Designing a nanobody against NIP7, round by round

The target is the 60S ribosome subunit biogenesis protein NIP7 homolog from Dictyostelium discoideum.

Target sequence: MRPMTEEESKTFFEKLIKFIGKNVTLLIQRKDEPYCFRIQKNKVYYVSEELMKRSQNIPREGLCSLGTCFGRFTKTGKFKLNITCLDYLAQYAKYKVWVKPSSEMSWMYGNNLLKAGLGRITEDTPANQGVVLFSMNDVPIGFGVTSKSTHECRKLDPQALVVYHYGDVGEYLRDEDIM

Starting nanobody, numbered sequentially along the chain: AVQLQASGGGFVQPGGSLRLSCAASGFDSYSLSSGWFRQAPGKEREFVSAINLVKDDTYYADSVKGRFTISRDNSKNTVYLQMNSLRAEDTATYYCARSLALLDSPNPSPSEFDVWGQGTQVTVSS

Backbone model:
Amino acid sequence: MRPMTEEESKTFFEKLIKFIGKNVTLLIQRKDEPYCFRIQKNKVYYVSEELMKRSQNIPREGLCSLGTCFGRFTKTGKFKLNITCLDYLAQYAKYKVWVKPSSEMSWMYGNNLLKAGLGRITEDTPANQGVVLFSMNDVPIGFGVTSKSTHECRKLDPQALVVYHYGDVGEYLRDEDIM
Amino acid sequence: AVQLQASGGGFVQPGGSLRLSCAASGFDSYSLSSGWFRQAPGKEREFVSAINLVKDDTYYADSVKGRFTISRDNSKNTVYLQMNSLRAEDTATYYCARSLALLDSPNPSPSEFDVWGQGTQVTVSS
């Protein structure tokens, strides 16, 4: 694993702050122990600096299992967050959406969230804002980007789109390549 | 650890121009912001300019707005300060700094910065 370049860092953090805003500093300056972001091939990992130090004798193929994969760079140079970082997104996101039980399975099959499936949304959530989606029992189930603001959501038809799907916990069951 | 090397200072006449460079080297840092501060003899270190390294938002002290421009070169891990229309009151040691925090204030204090360069002297004199 290597450090990200400044260009890679800019692209990565621009995507990440869309979801967690200023709380990105809490990932970089942890109070418990030092962590870092590292890239291997096109994937960005969040890993303990101590584990990185101890792992210098491990083959490079094994190093990916030591951290949390936040996502990958696409061939066009954009960054796509991966569901494996959901717990960090859920911990630090300011803006949240709660999905009605009747729509949880649709979300976990990769469908966008419609107004009919919207149980609750944080006050003053902007449109085009990264959000974490929760069940009505406060269990994180994915992340996405709002199509409409909190205010706009109050006036929508039940079939209107409110959150674009970006990732869901069902992806763990569909992704057999966990290397 | 990240090390910052400031360069480009010197002697210049009033109305002249200088371009300062701040190159980062060593252990790569996830610095989200970079800035320039200056300190004249007998004065406290004062804010000059800053850049948000994620969104490229720029900030300037009122005393330098319209004369100084901060920029970056992502490929060289370097931040620049272009100083035009220099005045005698711009004479100072200029320090570059980096912060792990995402700056959102137009007037950040020195305490918000984690890594500092050695400084480069700028002297504006007739």

All structures and binding outcomes here are computed predictions, not measurements.

Round 1. How does changing the binder's Leu100 to Tyr, in the CDR3 loop, affect affinity for the target?

Result: It is predicted to raise it. Leucine rests against the target's Ile28 and Gln29. Tyrosine keeps both contacts and adds a backbone hydrogen bond to the target's Thr25. Its broad ring may seat the loop better on this partly greasy, partly polar patch. The Tyr100 variant becomes the best design so far.

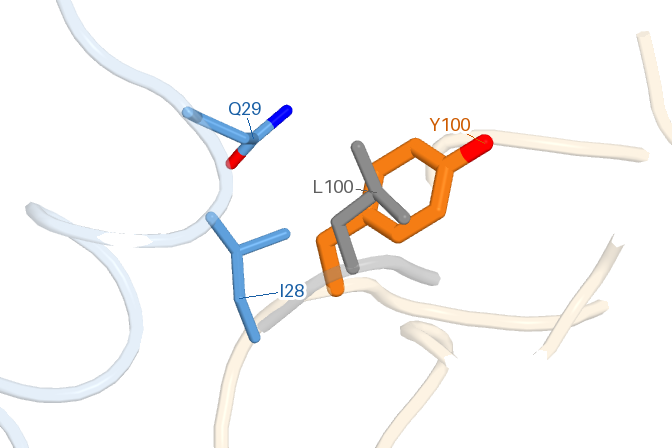
Leu100 to Tyr, with the old side chain in gray, the new one in orange, and the target's Ile28 and Gln29 in blue. In every panel, a dashed line is a polar contact in that particular model; the text counts only contacts that most of the models share.

Round 2. If we change the binder's Tyr100 to Gln, should we expect an improvement?

Result: No, expect no meaningful change. Glutamine keeps tyrosine's contacts and adds a hydrogen bond to the target's Gln29. Elsewhere, binder Asn77 gains a hydrogen bond to the backbone of target Glu6, while binder Tyr30 loses one to target Arg38. The gains and losses may balance, and Tyr100 stays.

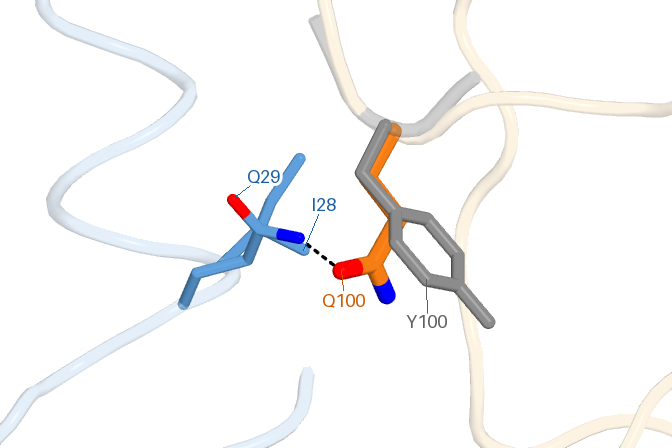
Tyr100 to Gln, beside the target's Ile28 and Gln29.

Round 3. With Leu102 to Phe in CDR3, does the binder still hold onto the target as well as before?

Result: Yes, about as well, by prediction. Leucine touches the target's Ile17, and the larger phenylalanine also reaches Lys22 and makes a backbone hydrogen bond to Thr25. However, binder Tyr100 loses its own bond to Thr25 and its contact with target Ile28. The extra bulk seems to redistribute the loop's contacts for no net benefit, and Leu102 stays.

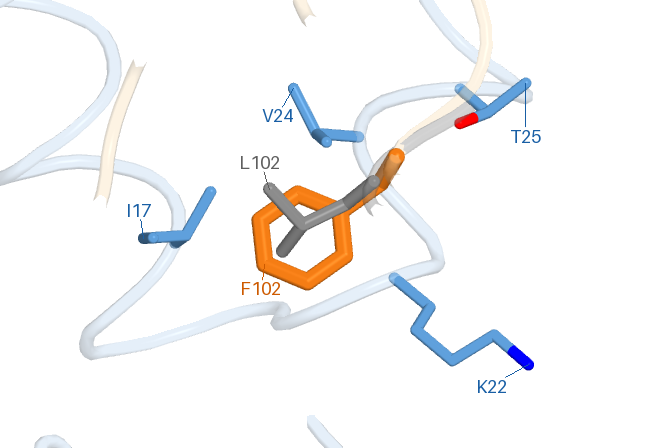
Leu102 to Phe, with the target's Ile17, Lys22, Val24 and Thr25.

Round 4. How does Tyr30 to Asn, in the binder's CDR1 loop, change affinity?

Result: Predicted affinity stays about the same. Tyrosine lies against the target's Phe13, Ile28, Cys36 and Phe37, with hydrogen bonds to Arg38 and the backbone of Phe37. Asparagine gives up Cys36 and Arg38 but keeps the rest, and binder Asp28 picks up a backbone hydrogen bond to Arg38. That may be why a smaller residue suffices. The replacement is not kept.

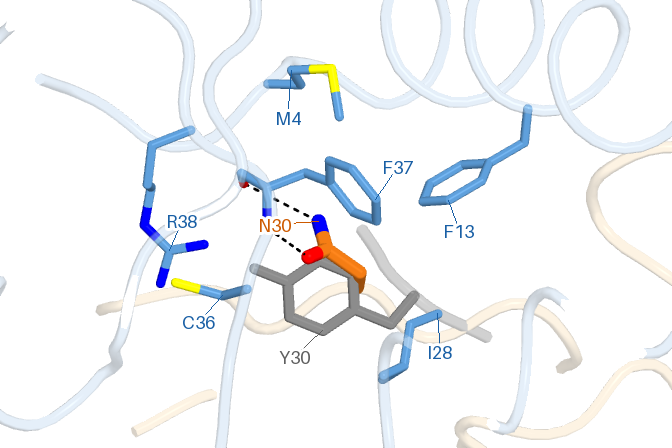
Tyr30 to Asn, among target residues including Phe13, Ile28, Cys36, Phe37 and Arg38.

Round 5. If we introduce Phe27 to Glu in CDR1, should we expect the binder to improve?

Result: No, expect a large decline. Phenylalanine sits against the target's Pro3, a natural nonpolar partner for an aromatic ring. With glutamate, the binder cannot be placed reliably, so there are no new contacts to interpret. A charge may suit this spot poorly, or the ring may help support the loop's shape. Phe27 stays.

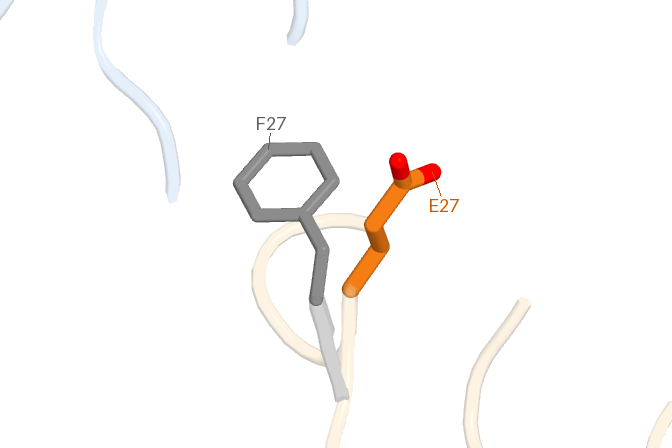
Phe27 to Glu, with the old binder laid onto the new pose and no target residue near enough to draw.

Round 6. With Asp104 to Gln in CDR3, does the binder hold on as well as before?

Result: No, it is predicted to hold on far less well. Aspartate lies against the target's Lys22 and forms a salt bridge with it. Glutamine is longer and neutral, and the variant has no trustworthy position on the target. Losing the charge pair is a plausible cause, though a change in loop shape could contribute. Asp104 stays.

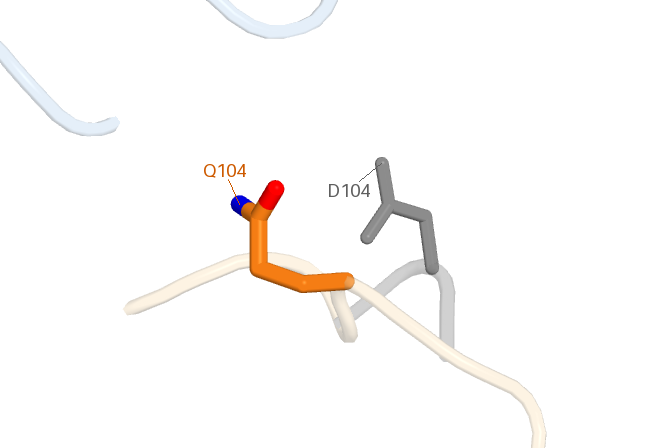
Asp104 to Gln, with the old binder overlaid on the new pose and no target residue within drawing range.

Round 7. What does Ser29 to Pro, in the binder's CDR1, do to affinity?

Result: Predicted affinity falls sharply. Serine only grazes the target's Ser9, yet the proline variant finds no convincing way to dock. So light a contact does not explain the drop. Proline restricts the backbone and removes its amide hydrogen, so it may prevent a shape the loop needs. Ser29 stays.

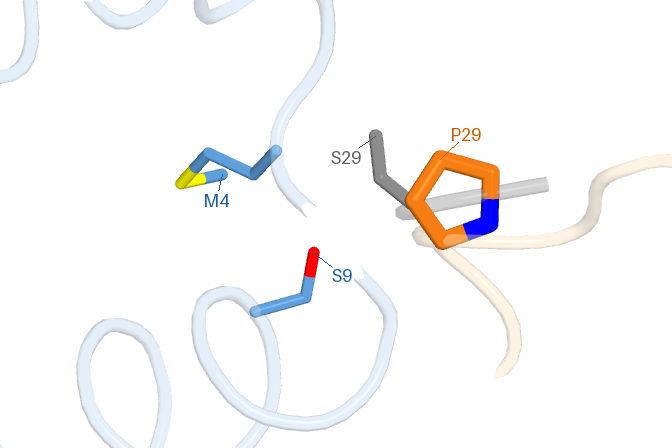
Ser29 to Pro, near the target's Met4 and Ser9.

Round 8. If we introduce Ala101 to Leu in CDR3, should we expect a better binder?

Result: No, expect little change. Alanine just brushes the target's Thr25, whereas leucine is long enough to settle against it. Meanwhile, binder Tyr30 loses contact with target Phe13 and Phe37, and binder Tyr100 with target Ile28. The local gain appears to be offset elsewhere, so Ala101 stays.

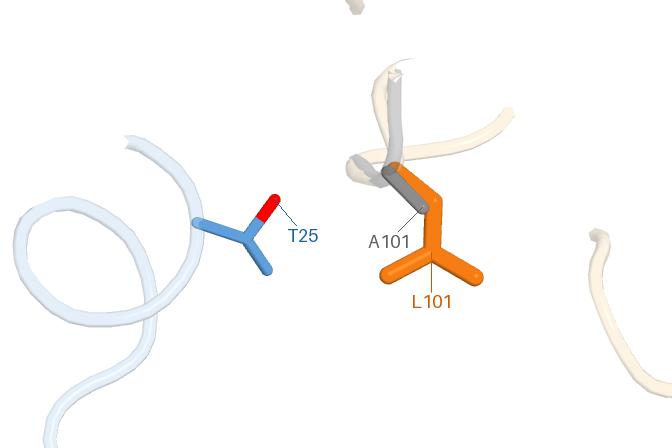
Ala101 to Leu, next to the target's Thr25.

Round 9. With Asp28 to Thr in CDR1, does the binder still hold onto the target as well?

Result: Yes, and it is predicted to hold on better. Neither residue makes a lasting contact with the target. Elsewhere, binder Leu102 gains contact with target Val24, and binder Arg98 loses its salt bridge to target Glu6. These shifts do not clearly explain the gain, though removing a negative charge in the neighborhood of the target's Glu49 might help. Thr28 joins Tyr100 in the best design so far.

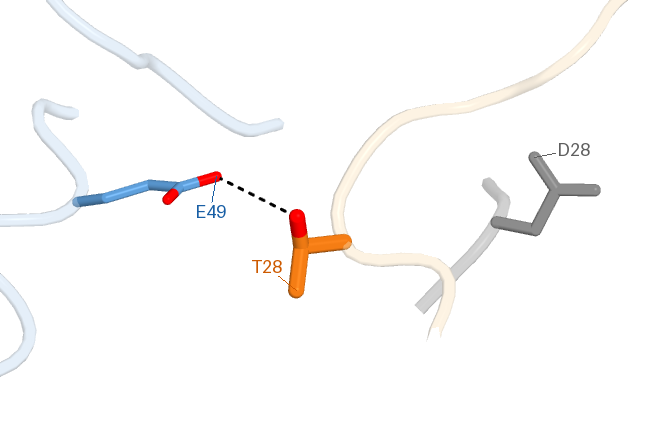
Asp28 to Thr, with the old binder laid onto the new pose and the target's Glu49 shown.

Round 10. With Thr28 now in the binder, how does Ala101 to Leu change affinity?

Result: Again, the prediction is essentially unchanged. Leucine turns a glancing touch on the target's Thr25 into proper packing, but binder Leu102 loses target Val24. The target's Glu6 also swaps salt bridge partners, from binder Arg72 to Arg98. This looks like another even trade, and the replacement is set aside.

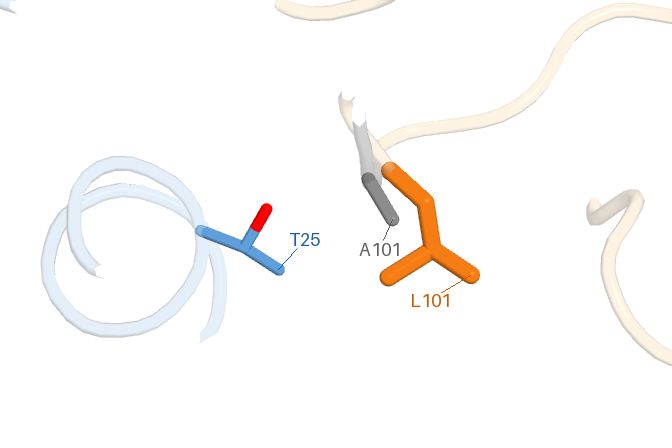
Ala101 to Leu in the Thr28 design, with the target's Thr25.

Round 11. If we introduce Tyr100 to Gln into the Thr28 binder, should we expect an improvement?

Result: No, expect a decline. Glutamine still meets the target's Ile28 and Gln29, but it loses the backbone hydrogen bond to Thr25 and lacks the bond to Gln29 seen in round 2. Binder Asp104 also loses its salt bridge with target Lys22. Those losses may outweigh a new backbone bond from binder Leu102 to Thr25. A replacement that is neutral in one design can be costly in a close relative. Tyr100 stays.

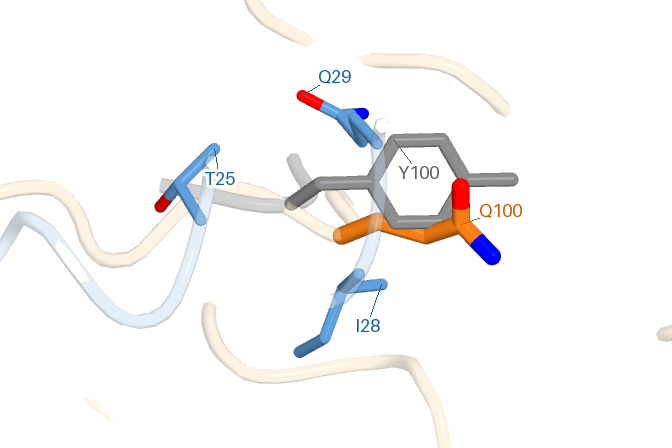
Tyr100 to Gln, with the target's Thr25, Ile28 and Gln29.

Round 12. With Thr28 to Asn, does the binder hold on as well as before?

Result: Yes, it is expected to do just about as well. Like threonine, asparagine has no stable partner on the target. Binder Arg72 loses its salt bridge to target Glu6, and binder Leu102 its contact with target Val24, at no evident cost. The similar showing of two neutral residues fits the idea that shedding aspartate's charge is what helps. Thr28 stays.

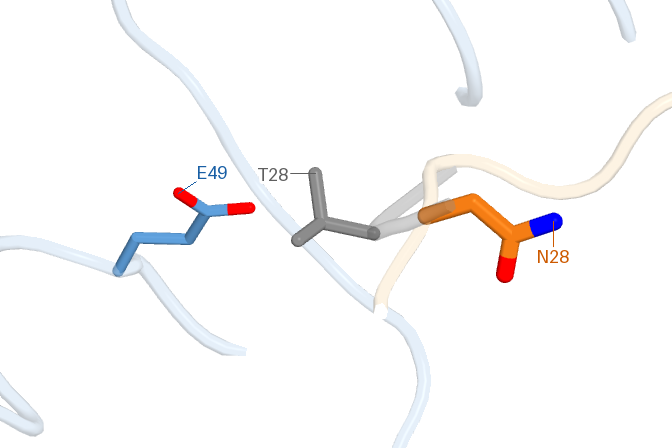
Thr28 to Asn, with the target's Glu49.

Round 13. How does changing the binder's Tyr100 to Lys affect affinity?

Result: It is predicted to lower it. Lysine's long side chain still lies against the target's Ile28 and Gln29, but the backbone hydrogen bond to Thr25 disappears. A flexible, charged chain may seat the loop less well than the ring does. The bond alone is unlikely to be the whole story, since rounds 3 and 4 lose it without a decline. Tyr100 stays.

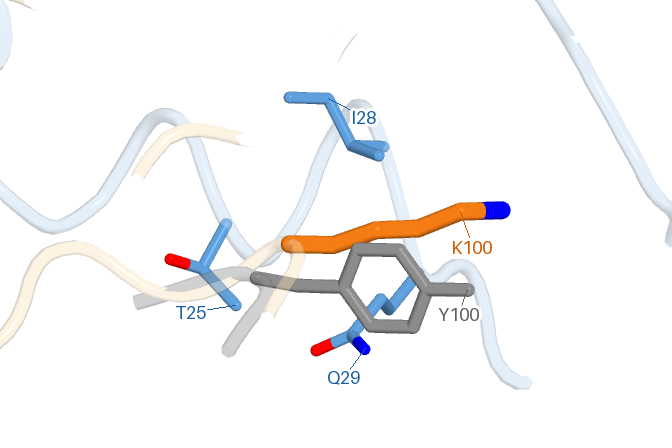
Tyr100 to Lys, beside the target's Thr25, Ile28 and Gln29.

Round 14. If we combine Tyr100 to Glu, Ala101 to Leu and Asp114 to Asn, all in CDR3, should we expect the binder to improve?

Result: No, a decline is expected. Glutamate keeps tyrosine's contacts and adds a hydrogen bond to the target's Gln29, and Leu101 fills in against the target's Thr25. Asn114 loses aspartate's faint touch on Gln29, while binder Arg72 loses its salt bridge to target Glu6. The contacts offer no clear explanation. A charge at position 100 may be unwelcome, as with lysine, but the blame cannot be assigned to any one replacement. None is kept.

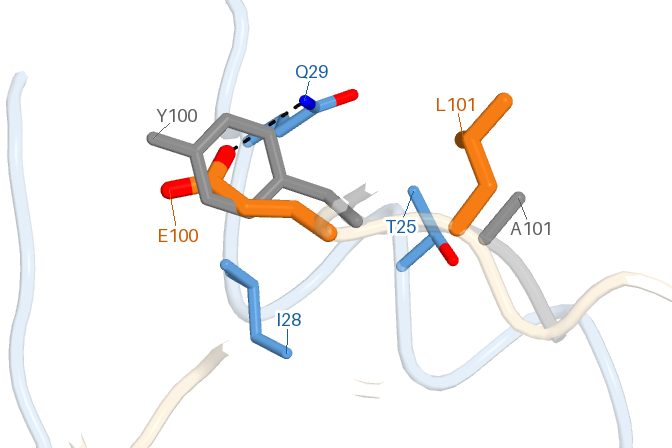
Tyr100 to Glu and Ala101 to Leu, with the target's Thr25, Ile28 and Gln29.

Round 15. With Phe27 to Ile, Tyr100 to Gln and Ala101 to Leu together, does the binder still hold on as well as before?

Result: Yes, and even better, according to the prediction. In the Thr28 design, Phe27 has no consistent target contact, whereas isoleucine rests against the target's Pro3. Gln100 keeps the packing with target Ile28 and Gln29 and the backbone bond to Thr25, and adds a hydrogen bond to Gln29. Leu101 presses against Thr25, which alanine hardly reaches.

Elsewhere, binder Ser29 gains contact with target Met4 and a backbone hydrogen bond to target Ser9. The target's Glu6 trades binder Arg72 for Arg98, and binder Leu102 loses target Val24. Neither Gln100 nor Leu101 helps alone, but Ile27 is never tried alone, so the credit belongs to the combination, which may let CDR1 and CDR3 fit well at the same time. All three replacements are kept.

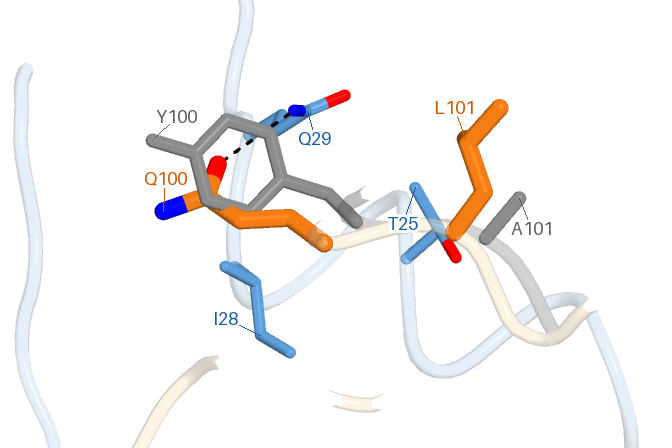
Tyr100 to Gln and Ala101 to Leu, with the target's Thr25, Ile28 and Gln29.

The best design overall comes from round 15 and differs from the start by Phe27 to Ile, Asp28 to Thr, Leu100 to Gln and Ala101 to Leu. It is predicted to bind far better than the starting nanobody, with moderate confidence in the modelled interface.

Final sequence: AVQLQASGGGFVQPGGSLRLSCAASGITSYSLSSGWFRQAPGKEREFVSAINLVKDDTYYADSVKGRFTISRDNSKNTVYLQMNSLRAEDTATYYCARSQLLLDSPNPSPSEFDVWGQGTQVTVSS

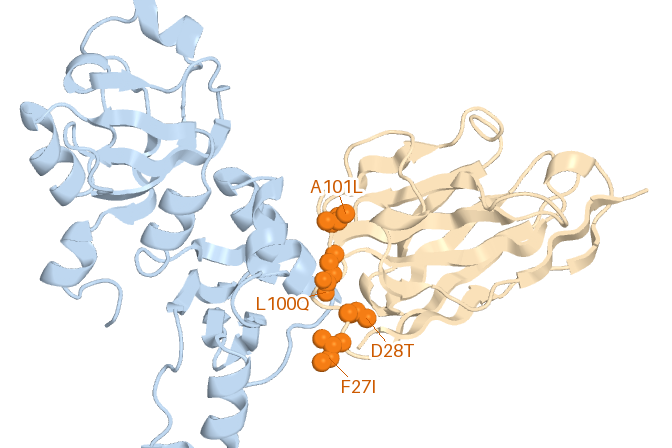
The whole final complex, with the target in pale blue, the binder in pale orange, and the side chains that differ from the start as orange spheres.

So what does this target want from a binder? The predictions favor nonpolar cover for its helical surface around Phe13, Ile17 and Ile28, supplied by the binder's Leu32, Val54 and Leu102. Binder Tyr30 extends the interface to the target strand at Cys36 and Phe37, although asparagine does about as well there. Complementary charges complete the fit: binder Asp104 with target Lys22, binder Asp56 with target Lys10, and a binder arginine with target Glu6. Of these charged positions, only 104 is tested directly, and the result favors keeping aspartate.

In CDR3, the predictions favor an uncharged residue at 100 that lies against the target's Ile28 and Gln29: tyrosine, or glutamine when accompanied by Ile27 and Leu101. In CDR1, they favor a hydrophobic residue at 27, a small neutral polar one at 28, and serine at 29. They argue most strongly against glutamate at 27, proline at 29 and glutamine at 104, and also against lysine, and possibly glutamate, at 100. Extra bulk at 101 or 102 adds local contact but brings no predicted gain by itself.